Substitutions in a minibinder against a Psychromonas FecR domain protein

An exposed β-strand offers a binder backbone hydrogen bonds that almost any sequence can make, so recognition also depends on matching the nonpolar, polar and charged side chains along it. The site considered here, on a FecR protein domain-containing protein from Psychromonas, poses this problem to an 83-residue minibinder. All structures are computed, and each change in binding reflects how a structure prediction rates that variant's interface, with nothing measured.

Target sequence: MYSIHHAKGICMGTRVFSYVILALSLSCFSAHADPAFIGTIKTLQGKVSIQVGSSTFVAQVNDKLYEGYLIATQDHSNIGLVFIDGTQLSIGPSSQVIINRYLFSPKQKQYSFDVMIEKGCAIYSSGKLGELSPDSIKVQTPEATIGVRGTKFLVEVE

Starting binder sequence: MKYLKIMVDLIDVIKSLELYPFDKKGYFVFEITYKSGRKIYIYVSKYGVKIRDENGKLLDKVILSEEERNSDRDIVIVIELND

Folding the sequences together gives this model.
Amino acid sequence: MYSIHHAKGICMGTRVFSYVILALSLSCFSAHADPAFIGTIKTLQGKVSIQVGSSTFVAQVNDKLYEGYLIATQDHSNIGLVFIDGTQLSIGPSSQVIINRYLFSPKQKQYSFDVMIEKGCAIYSSGKLGELSPDSIKVQTPEATIGVRGTKFLVEVE
Amino acid sequence: MKYLKIMVDLIDVIKSLELYPFDKKGYFVFEITYKSGRKIYIYVSKYGVKIRDENGKLLDKVILSEEERNSDRDIVIVIELND
């Protein structure tokens, strides 16, 4: 069954209140053997946990993102992610999202953006990865995979 | 019963299609692949939404009136996942 409706957005709380830009410009984090991080947490409201392997921690603004992160939001919480290519993913309340694969390597023409929304909602907004290789974008849910060529959309899994 | 909801800001769709109309054939496409491997295609344009199966058969459509096209509402597409 397929239905099309006109409605106001449901996945709210993607407010961005960040003054982080000023404080972090002085970071001399030079050539550390930092694994290929794939993005940064830019916004955060409420409690958001991140699981990687057997470890779980509470997310903080400016935390680096890595492949394999499971991000879980509580009620009245949300988190905004910016990937190194400029792709944005905002995760709404009561959600679970897994970053399965991210690859942005224009010189080698290697691209992948693969996330799993186990439950809840997320807003995807394209960056350079989506501009250069739209077919490399997959938004997975438990029952279906969404291939997209586009700009910005919200996905909600019930 | 399980559902997938996709919401698109109509203003963003119109702007995107008007900026690059010849590249995109005047519509935006979502390809939904079920676990069974079955596919549906959701075509979004400034005139509305069409849903087709992988053989091109029209499954559903919504044609927007002029008033609806000028609203600042989102388009919400609800897909039942229990096949």

In the starting model, the binder's first strand pairs with target Leu154 and Glu156, its second with target Thr145 and Gly147, and its sixth with the target's N-terminal segment. Each round alters the parent sequence, meaning the highest-ranked design so far, and is compared with it. All substitutions are in the binder.

Round 1 makes Lys5→Glu/Asp12→Ala, which is predicted to weaken binding. In the parent, Lys5 on the first strand forms a salt bridge with target Glu158 and lies against Glu156, while Asp12 on the first helix grazes target Lys152. The variant cannot be placed reliably on the target. Repulsion between carboxylates is a plausible cause, but the two substitutions are not separated here.

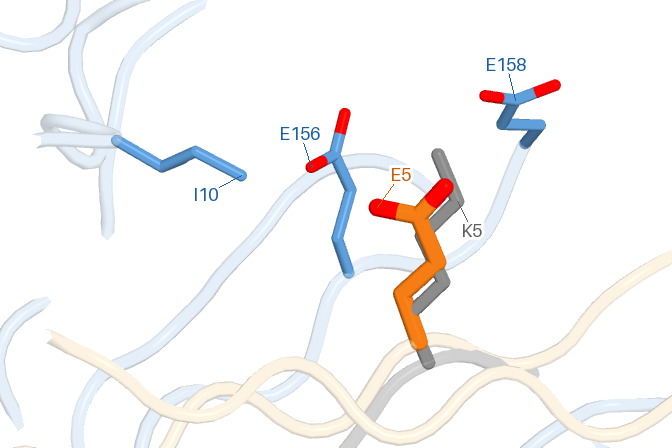
Lys5→Glu, with the old side chain in gray, the new one in orange, and target Ile10, Glu156 and Glu158 in blue. The close-ups each come from a single predicted structure, whose polar contacts are dashed; only those that persist from model to model count as bonds in the text.

In round 2, Val78→Leu is predicted to strengthen binding greatly. Both residues, on the sixth strand, pair with the backbone of target Ser3 and rest against His5. New contacts arise elsewhere: binder Asp12 meets target Lys152, binder Tyr20 meets target Gly150, and binder Asp72 forms a salt bridge with target Lys8. The longer side chain may seat the whole binder differently. Leu78 is carried forward.

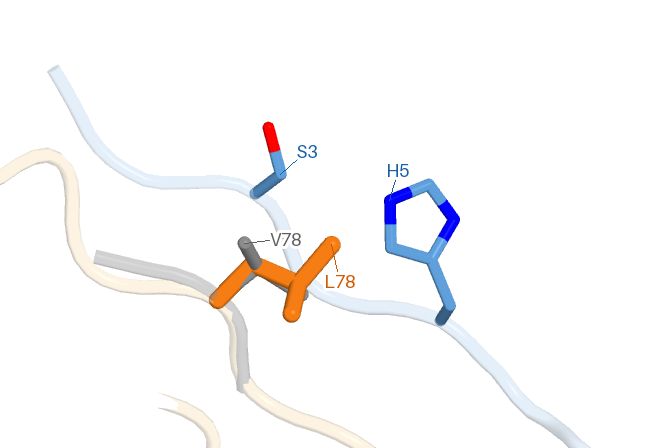
Val78→Leu with target Ser3 and His5.

Round 3 introduces Phe28→Glu, and predicted binding is essentially unchanged. The ring, on the second strand, lies against target Gly150 and Thr151. Glutamate keeps the Gly150 contact and hydrogen-bonds to the backbone and side chain of Thr151, but binder Asp12, Tyr20 and Leu64 lose contacts. These gains and losses may cancel, and the parent sequence stands.

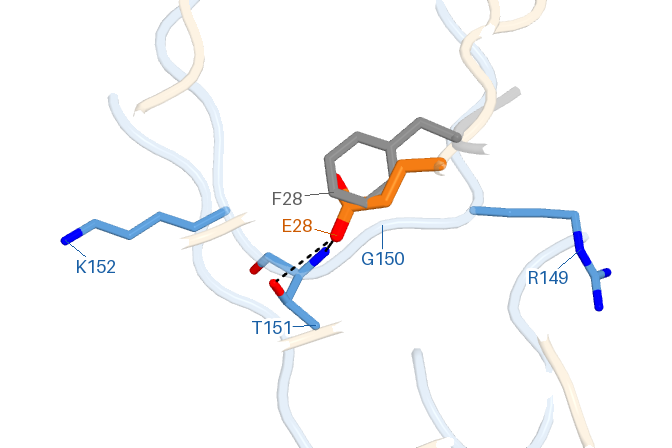
Phe28→Glu with target Arg149, Gly150, Thr151 and Lys152.

With Asp9→Asn in round 4, predicted binding is improved. Neither residue at this first-strand position contacts the target consistently. Binder Asp12 gains a backbone hydrogen bond with target Thr151, while other contacts disappear, including the salt bridge to target Lys8. Removing a negative charge may help indirectly, although the contacts offer no clear explanation. Asn9 joins the parent sequence.

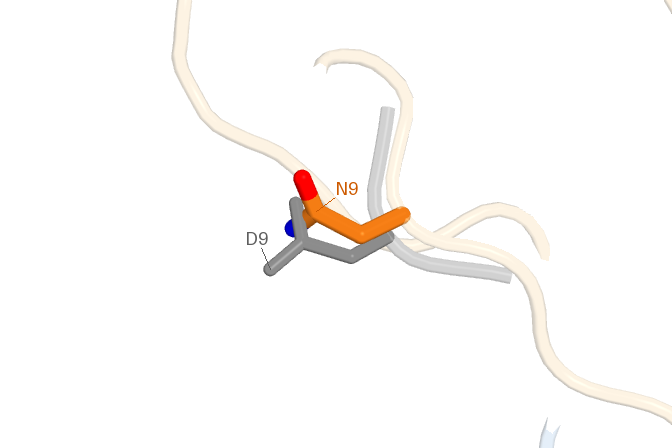
Asp9→Asn, with no target residue near enough to be drawn.

Round 5 combines Phe30→Trp/Tyr34→Met, and predicted binding is sharply reduced. Phe30, on the second strand, sits against target Val148 and Phe153. Tryptophan retains both and reaches Thr151, but the neighbouring binder Val29 loses its backbone hydrogen bond with target Arg149, suggesting that the larger ring disturbs strand pairing. Position 34 only brushes target Glu143 and Ala144 in either form, yet it may share responsibility.

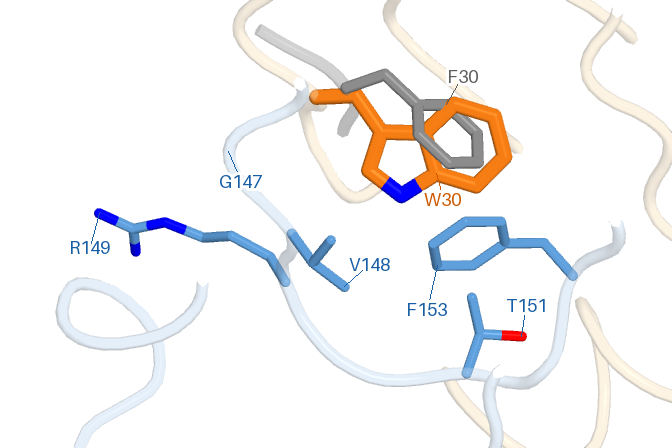
Phe30→Trp with target Val148, Arg149, Thr151 and Phe153, the old binder overlaid on the new pose.

In round 6, Tyr34→Thr is predicted to weaken binding. Threonine, like tyrosine, makes only marginal contact with target Glu143 and Ala144 from the end of the second strand, and the hydrogen bond between binder Asp12 and target Thr151 is lost. The local contacts do not account for the result; the aromatic ring may support the binder's own fold.

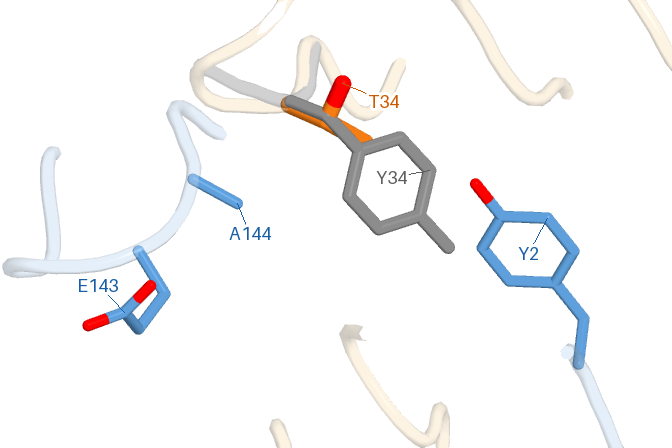
Tyr34→Thr with target Tyr2, Glu143 and Ala144, the old binder overlaid on the new pose.

Round 7 tests Phe28→Leu, which reduces predicted binding. In this parent the ring touches target Val148 and Gly150, whereas leucine meets Thr151 instead, and binder Asp12 loses its hold on target Thr151 and Lys152. Leucine apparently gives up the ring's broad surface without the compensating hydrogen bonds that glutamate can make.

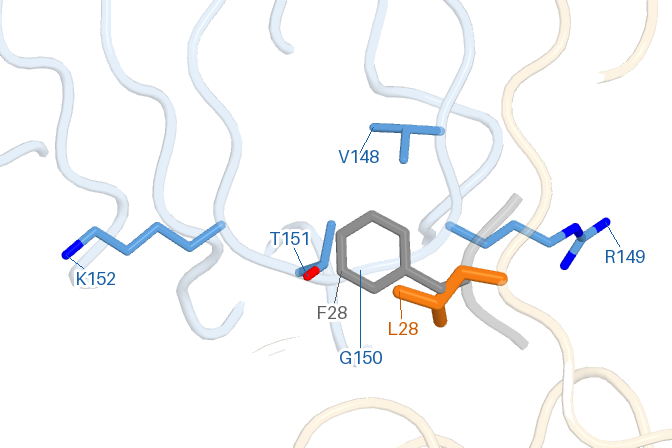
Phe28→Leu with target Val148 through Lys152.

Phe30→Tyr/Ile32→Val, in round 8, is predicted to weaken binding greatly. Tyrosine keeps target Phe153 but exchanges Val148 for Thr151, and the shorter valine largely withdraws from target Ile146. The backbone bond from binder Val29 to target Arg149 is again lost. Either a hydroxyl in a nonpolar patch or reduced coverage of Ile146 could be costly, and their shares cannot be assigned.

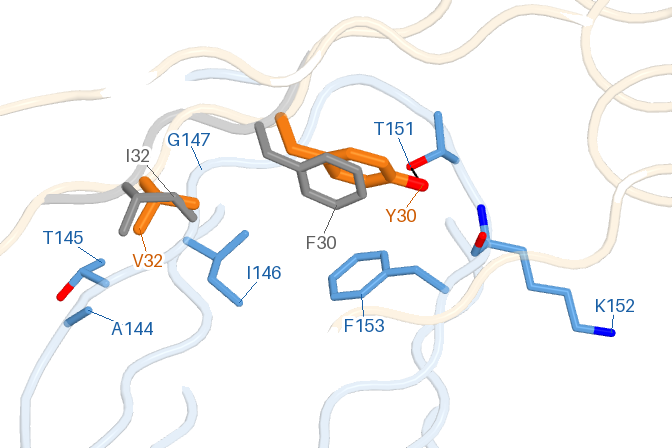
Phe30→Tyr/Ile32→Val with target residues including Ile146, Thr151 and Phe153.

Round 9 makes Met7→Val, and predicted binding is reduced. Both residues pair with the backbone of target Leu154 from the first strand and lie against that residue, while binder Asp12 loses its bond to target Thr151. Long, flexible methionine may fit the leucine better than short, branched valine, although the local contacts do not distinguish them.

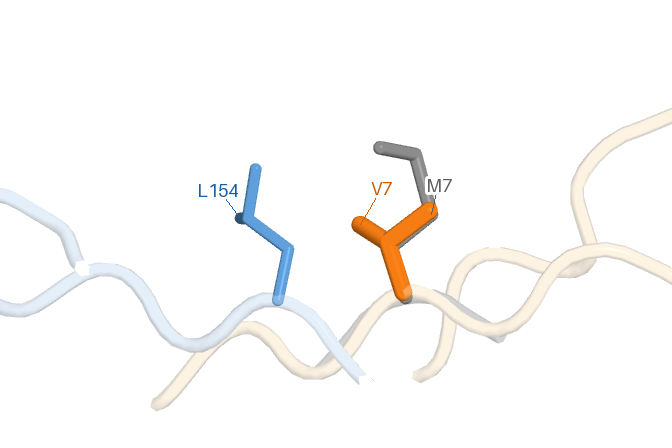
Met7→Val with target Leu154.

In round 10, Val29→Glu leaves predicted binding about the same. The second-strand backbone bond to target Arg149 persists, and glutamate also rests against that arginine without forming a salt bridge. Binder Lys35 loses a backbone bond with target Glu143. Placing opposite charges near each other seems insufficient here, and the substitution is not kept.

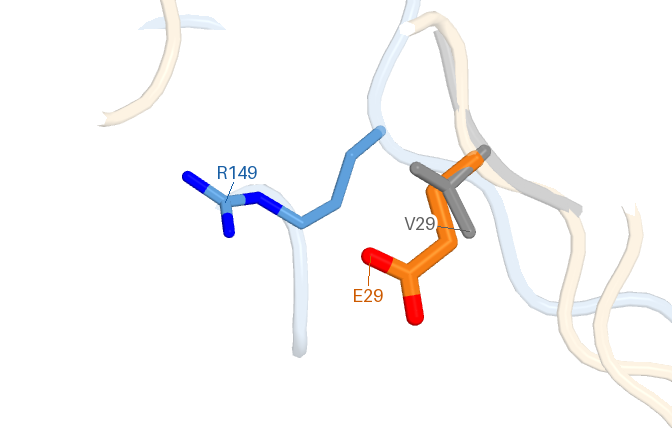
Val29→Glu with target Arg149, the old binder overlaid on the new pose.

Round 11 pairs Val29→Ile/Glu31→Asp, with no appreciable change in predicted binding. The two positions keep their backbone bonds to target Arg149 and Gly147, respectively. Isoleucine adds contact with target Thr151, while binder Asp12 and Phe28 lose contacts. Positions 29 and 31 appear to act mainly through the backbone, which would explain their tolerance. The parent sequence is retained.

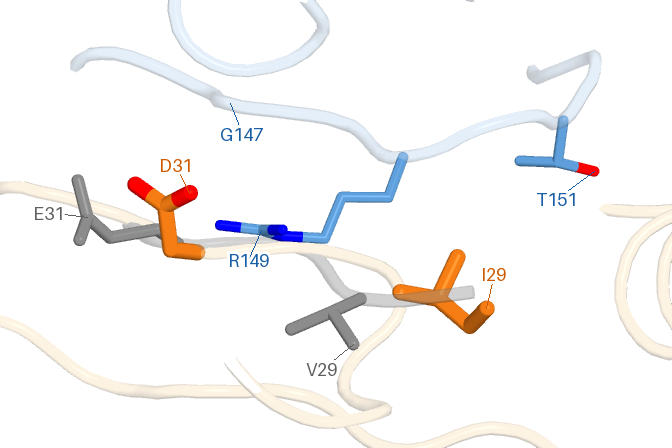
Val29→Ile/Glu31→Asp with target Gly147, Arg149 and Thr151.

Thr33→Asn, in round 12, is predicted to weaken binding. The backbone bond to target Thr145 survives, although binder Asp12 loses its bond to target Thr151. Because β-branched threonine favors an extended conformation more than asparagine does, the cost may lie in a less stable second strand.

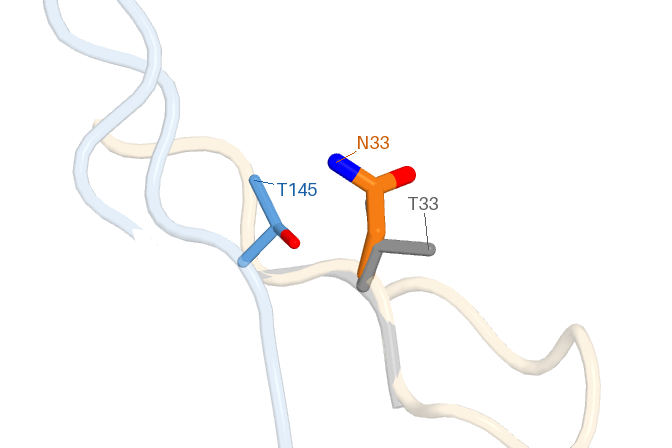
Thr33→Asn with target Thr145, the old binder overlaid on the new pose.

Round 13 combines Phe28→Glu/Glu80→Pro, and predicted binding is improved. Glu28 gives up the ring's contact with target Val148, keeps Gly150 and hydrogen-bonds to the Thr151 backbone. At the end of the sixth strand, where Glu80 has no persistent partner, proline lies against target Met1 and Tyr2. The neutral result of round 3 hints at a role for proline, but that parent differed and proline is not tested alone. Both substitutions are carried forward.

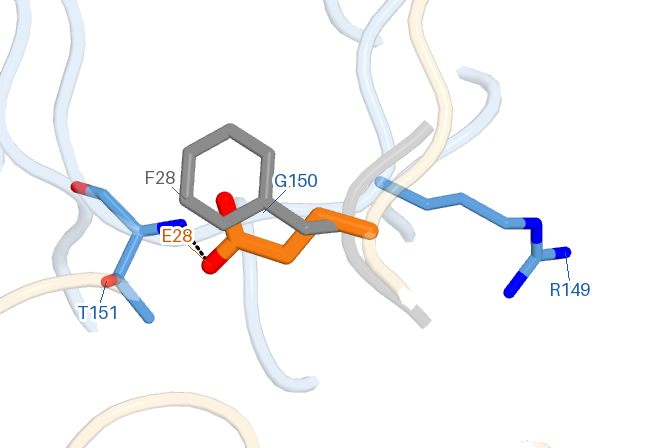
Phe28→Glu with target Arg149, Gly150 and Thr151, the old binder overlaid on the new pose.

In round 14, Lys5→Glu alone reduces predicted binding. Lysine in this parent forms a salt bridge with target Glu156. Glutamate preserves the backbone pairing but puts a negative charge beside that carboxylate. Replacing attraction with repulsion is the likely cause, consistent with round 1.

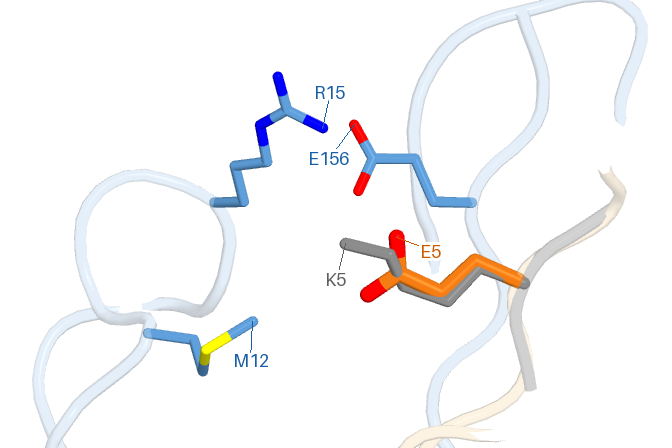
Lys5→Glu with target Met12, Arg15 and Glu156.

Round 15 introduces Phe30→Met, which is predicted to weaken binding. Methionine keeps target Phe153 but contacts Ile146 in place of Val148, and binder Ser16 loses a hydrogen bond to target Thr151. Together with rounds 5 and 8, this suggests that the patch suits the size and flat shape of an unsubstituted phenyl ring.

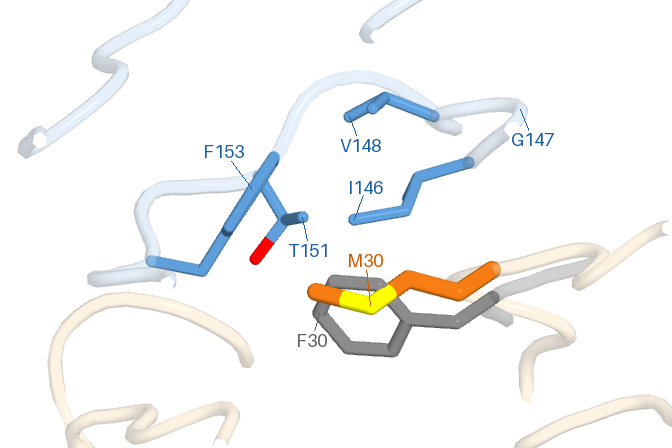
Phe30→Met with target Ile146, Val148, Thr151 and Phe153.

With Lys2→Thr/Tyr34→Asn in round 16, predicted binding is reduced. Lys2, in the binder's N-terminal loop, rests against target Glu158, which threonine scarcely reaches. Position 34 remains peripheral, but adjacent Lys35 loses its hydrogen bond to the backbone of target Pro142. The result fits a supporting role for Tyr34, though either substitution could contribute.

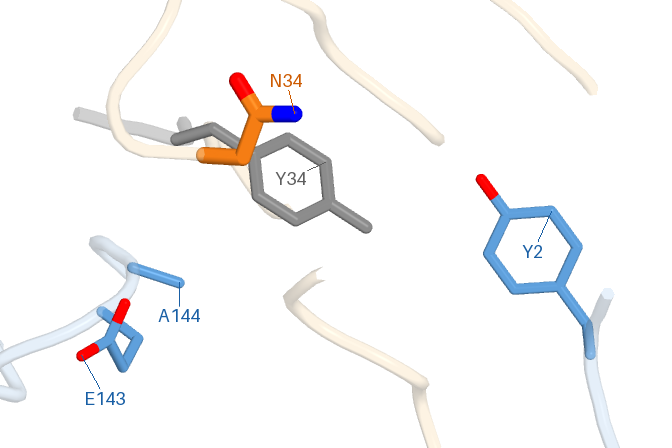
Tyr34→Asn with target Tyr2, Glu143 and Ala144.

Round 17 tests Asp23→Leu, which is predicted to strengthen binding. Aspartate in this binder loop has no lasting target contact, whereas leucine lies against target Arg149, plausibly along the aliphatic part of its side chain. Neighbouring binder Phe22 also gains contact with target Glu131 and Pro134. A less polar loop may settle more closely and extend the interface to these helical residues. Leu23 enters the parent sequence.

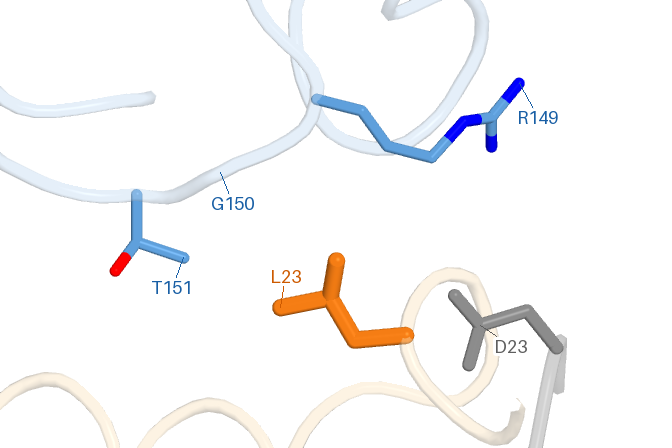
Asp23→Leu with target Arg149, Gly150 and Thr151, the old binder overlaid on the new pose.

In round 18, Asp12→Tyr leaves predicted binding effectively unchanged. Tyrosine leans on target Lys152, which aspartate only skims in this parent. The added contact may be too exposed to matter, and the substitution is not kept.

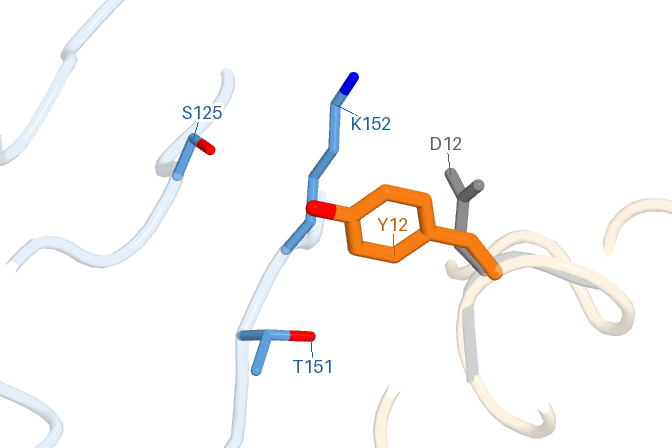
Asp12→Tyr with target Ser125, Thr151 and Lys152, the old binder overlaid on the new pose.

The highest-ranked design is the round 17 variant, which carries Asp9→Asn/Asp23→Leu/Phe28→Glu/Val78→Leu/Glu80→Pro. Its predicted binding is greatly improved over the start, and its interface is modelled with confidence.

Final binder sequence: MKYLKIMVNLIDVIKSLELYPFLKKGYEVFEITYKSGRKIYIYVSKYGVKIRDENGKLLDKVILSEEERNSDRDIVILIPLND

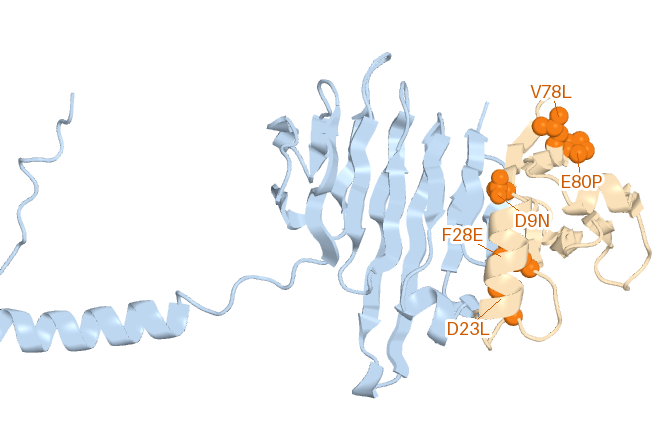
The whole final complex, with the target in pale blue, the binder in pale orange and side chains that differ from the start as orange spheres.

The predictions favor a binder that pairs with the target's strands through the backbone at positions 5, 7, 29, 31 and 33 and covers the nonpolar residues alongside. Binder Phe30 spans target Val148 and Phe153, while binder Leu4, Ile6 and Ile32 cover target Ile146. A positive side chain is preferred at position 5, facing target Glu156, as are methionine at 7 and strand-forming threonine at 33. Around this core, the models favor leucine at 78, leucine at 23 against target Arg149, neutral asparagine at 9, and hydrogen-bonding glutamate at 28 together with proline at 80. Positions 12, 29 and 31 tolerate some variation.

The predictions disfavor a negative charge at binder position 5, valine at 7, leucine at 28, asparagine at 33, and every tested replacement of Phe30 or Tyr34. The largest predicted losses occur when a bulkier or more polar ring at 30 accompanies a second substitution on the same strand.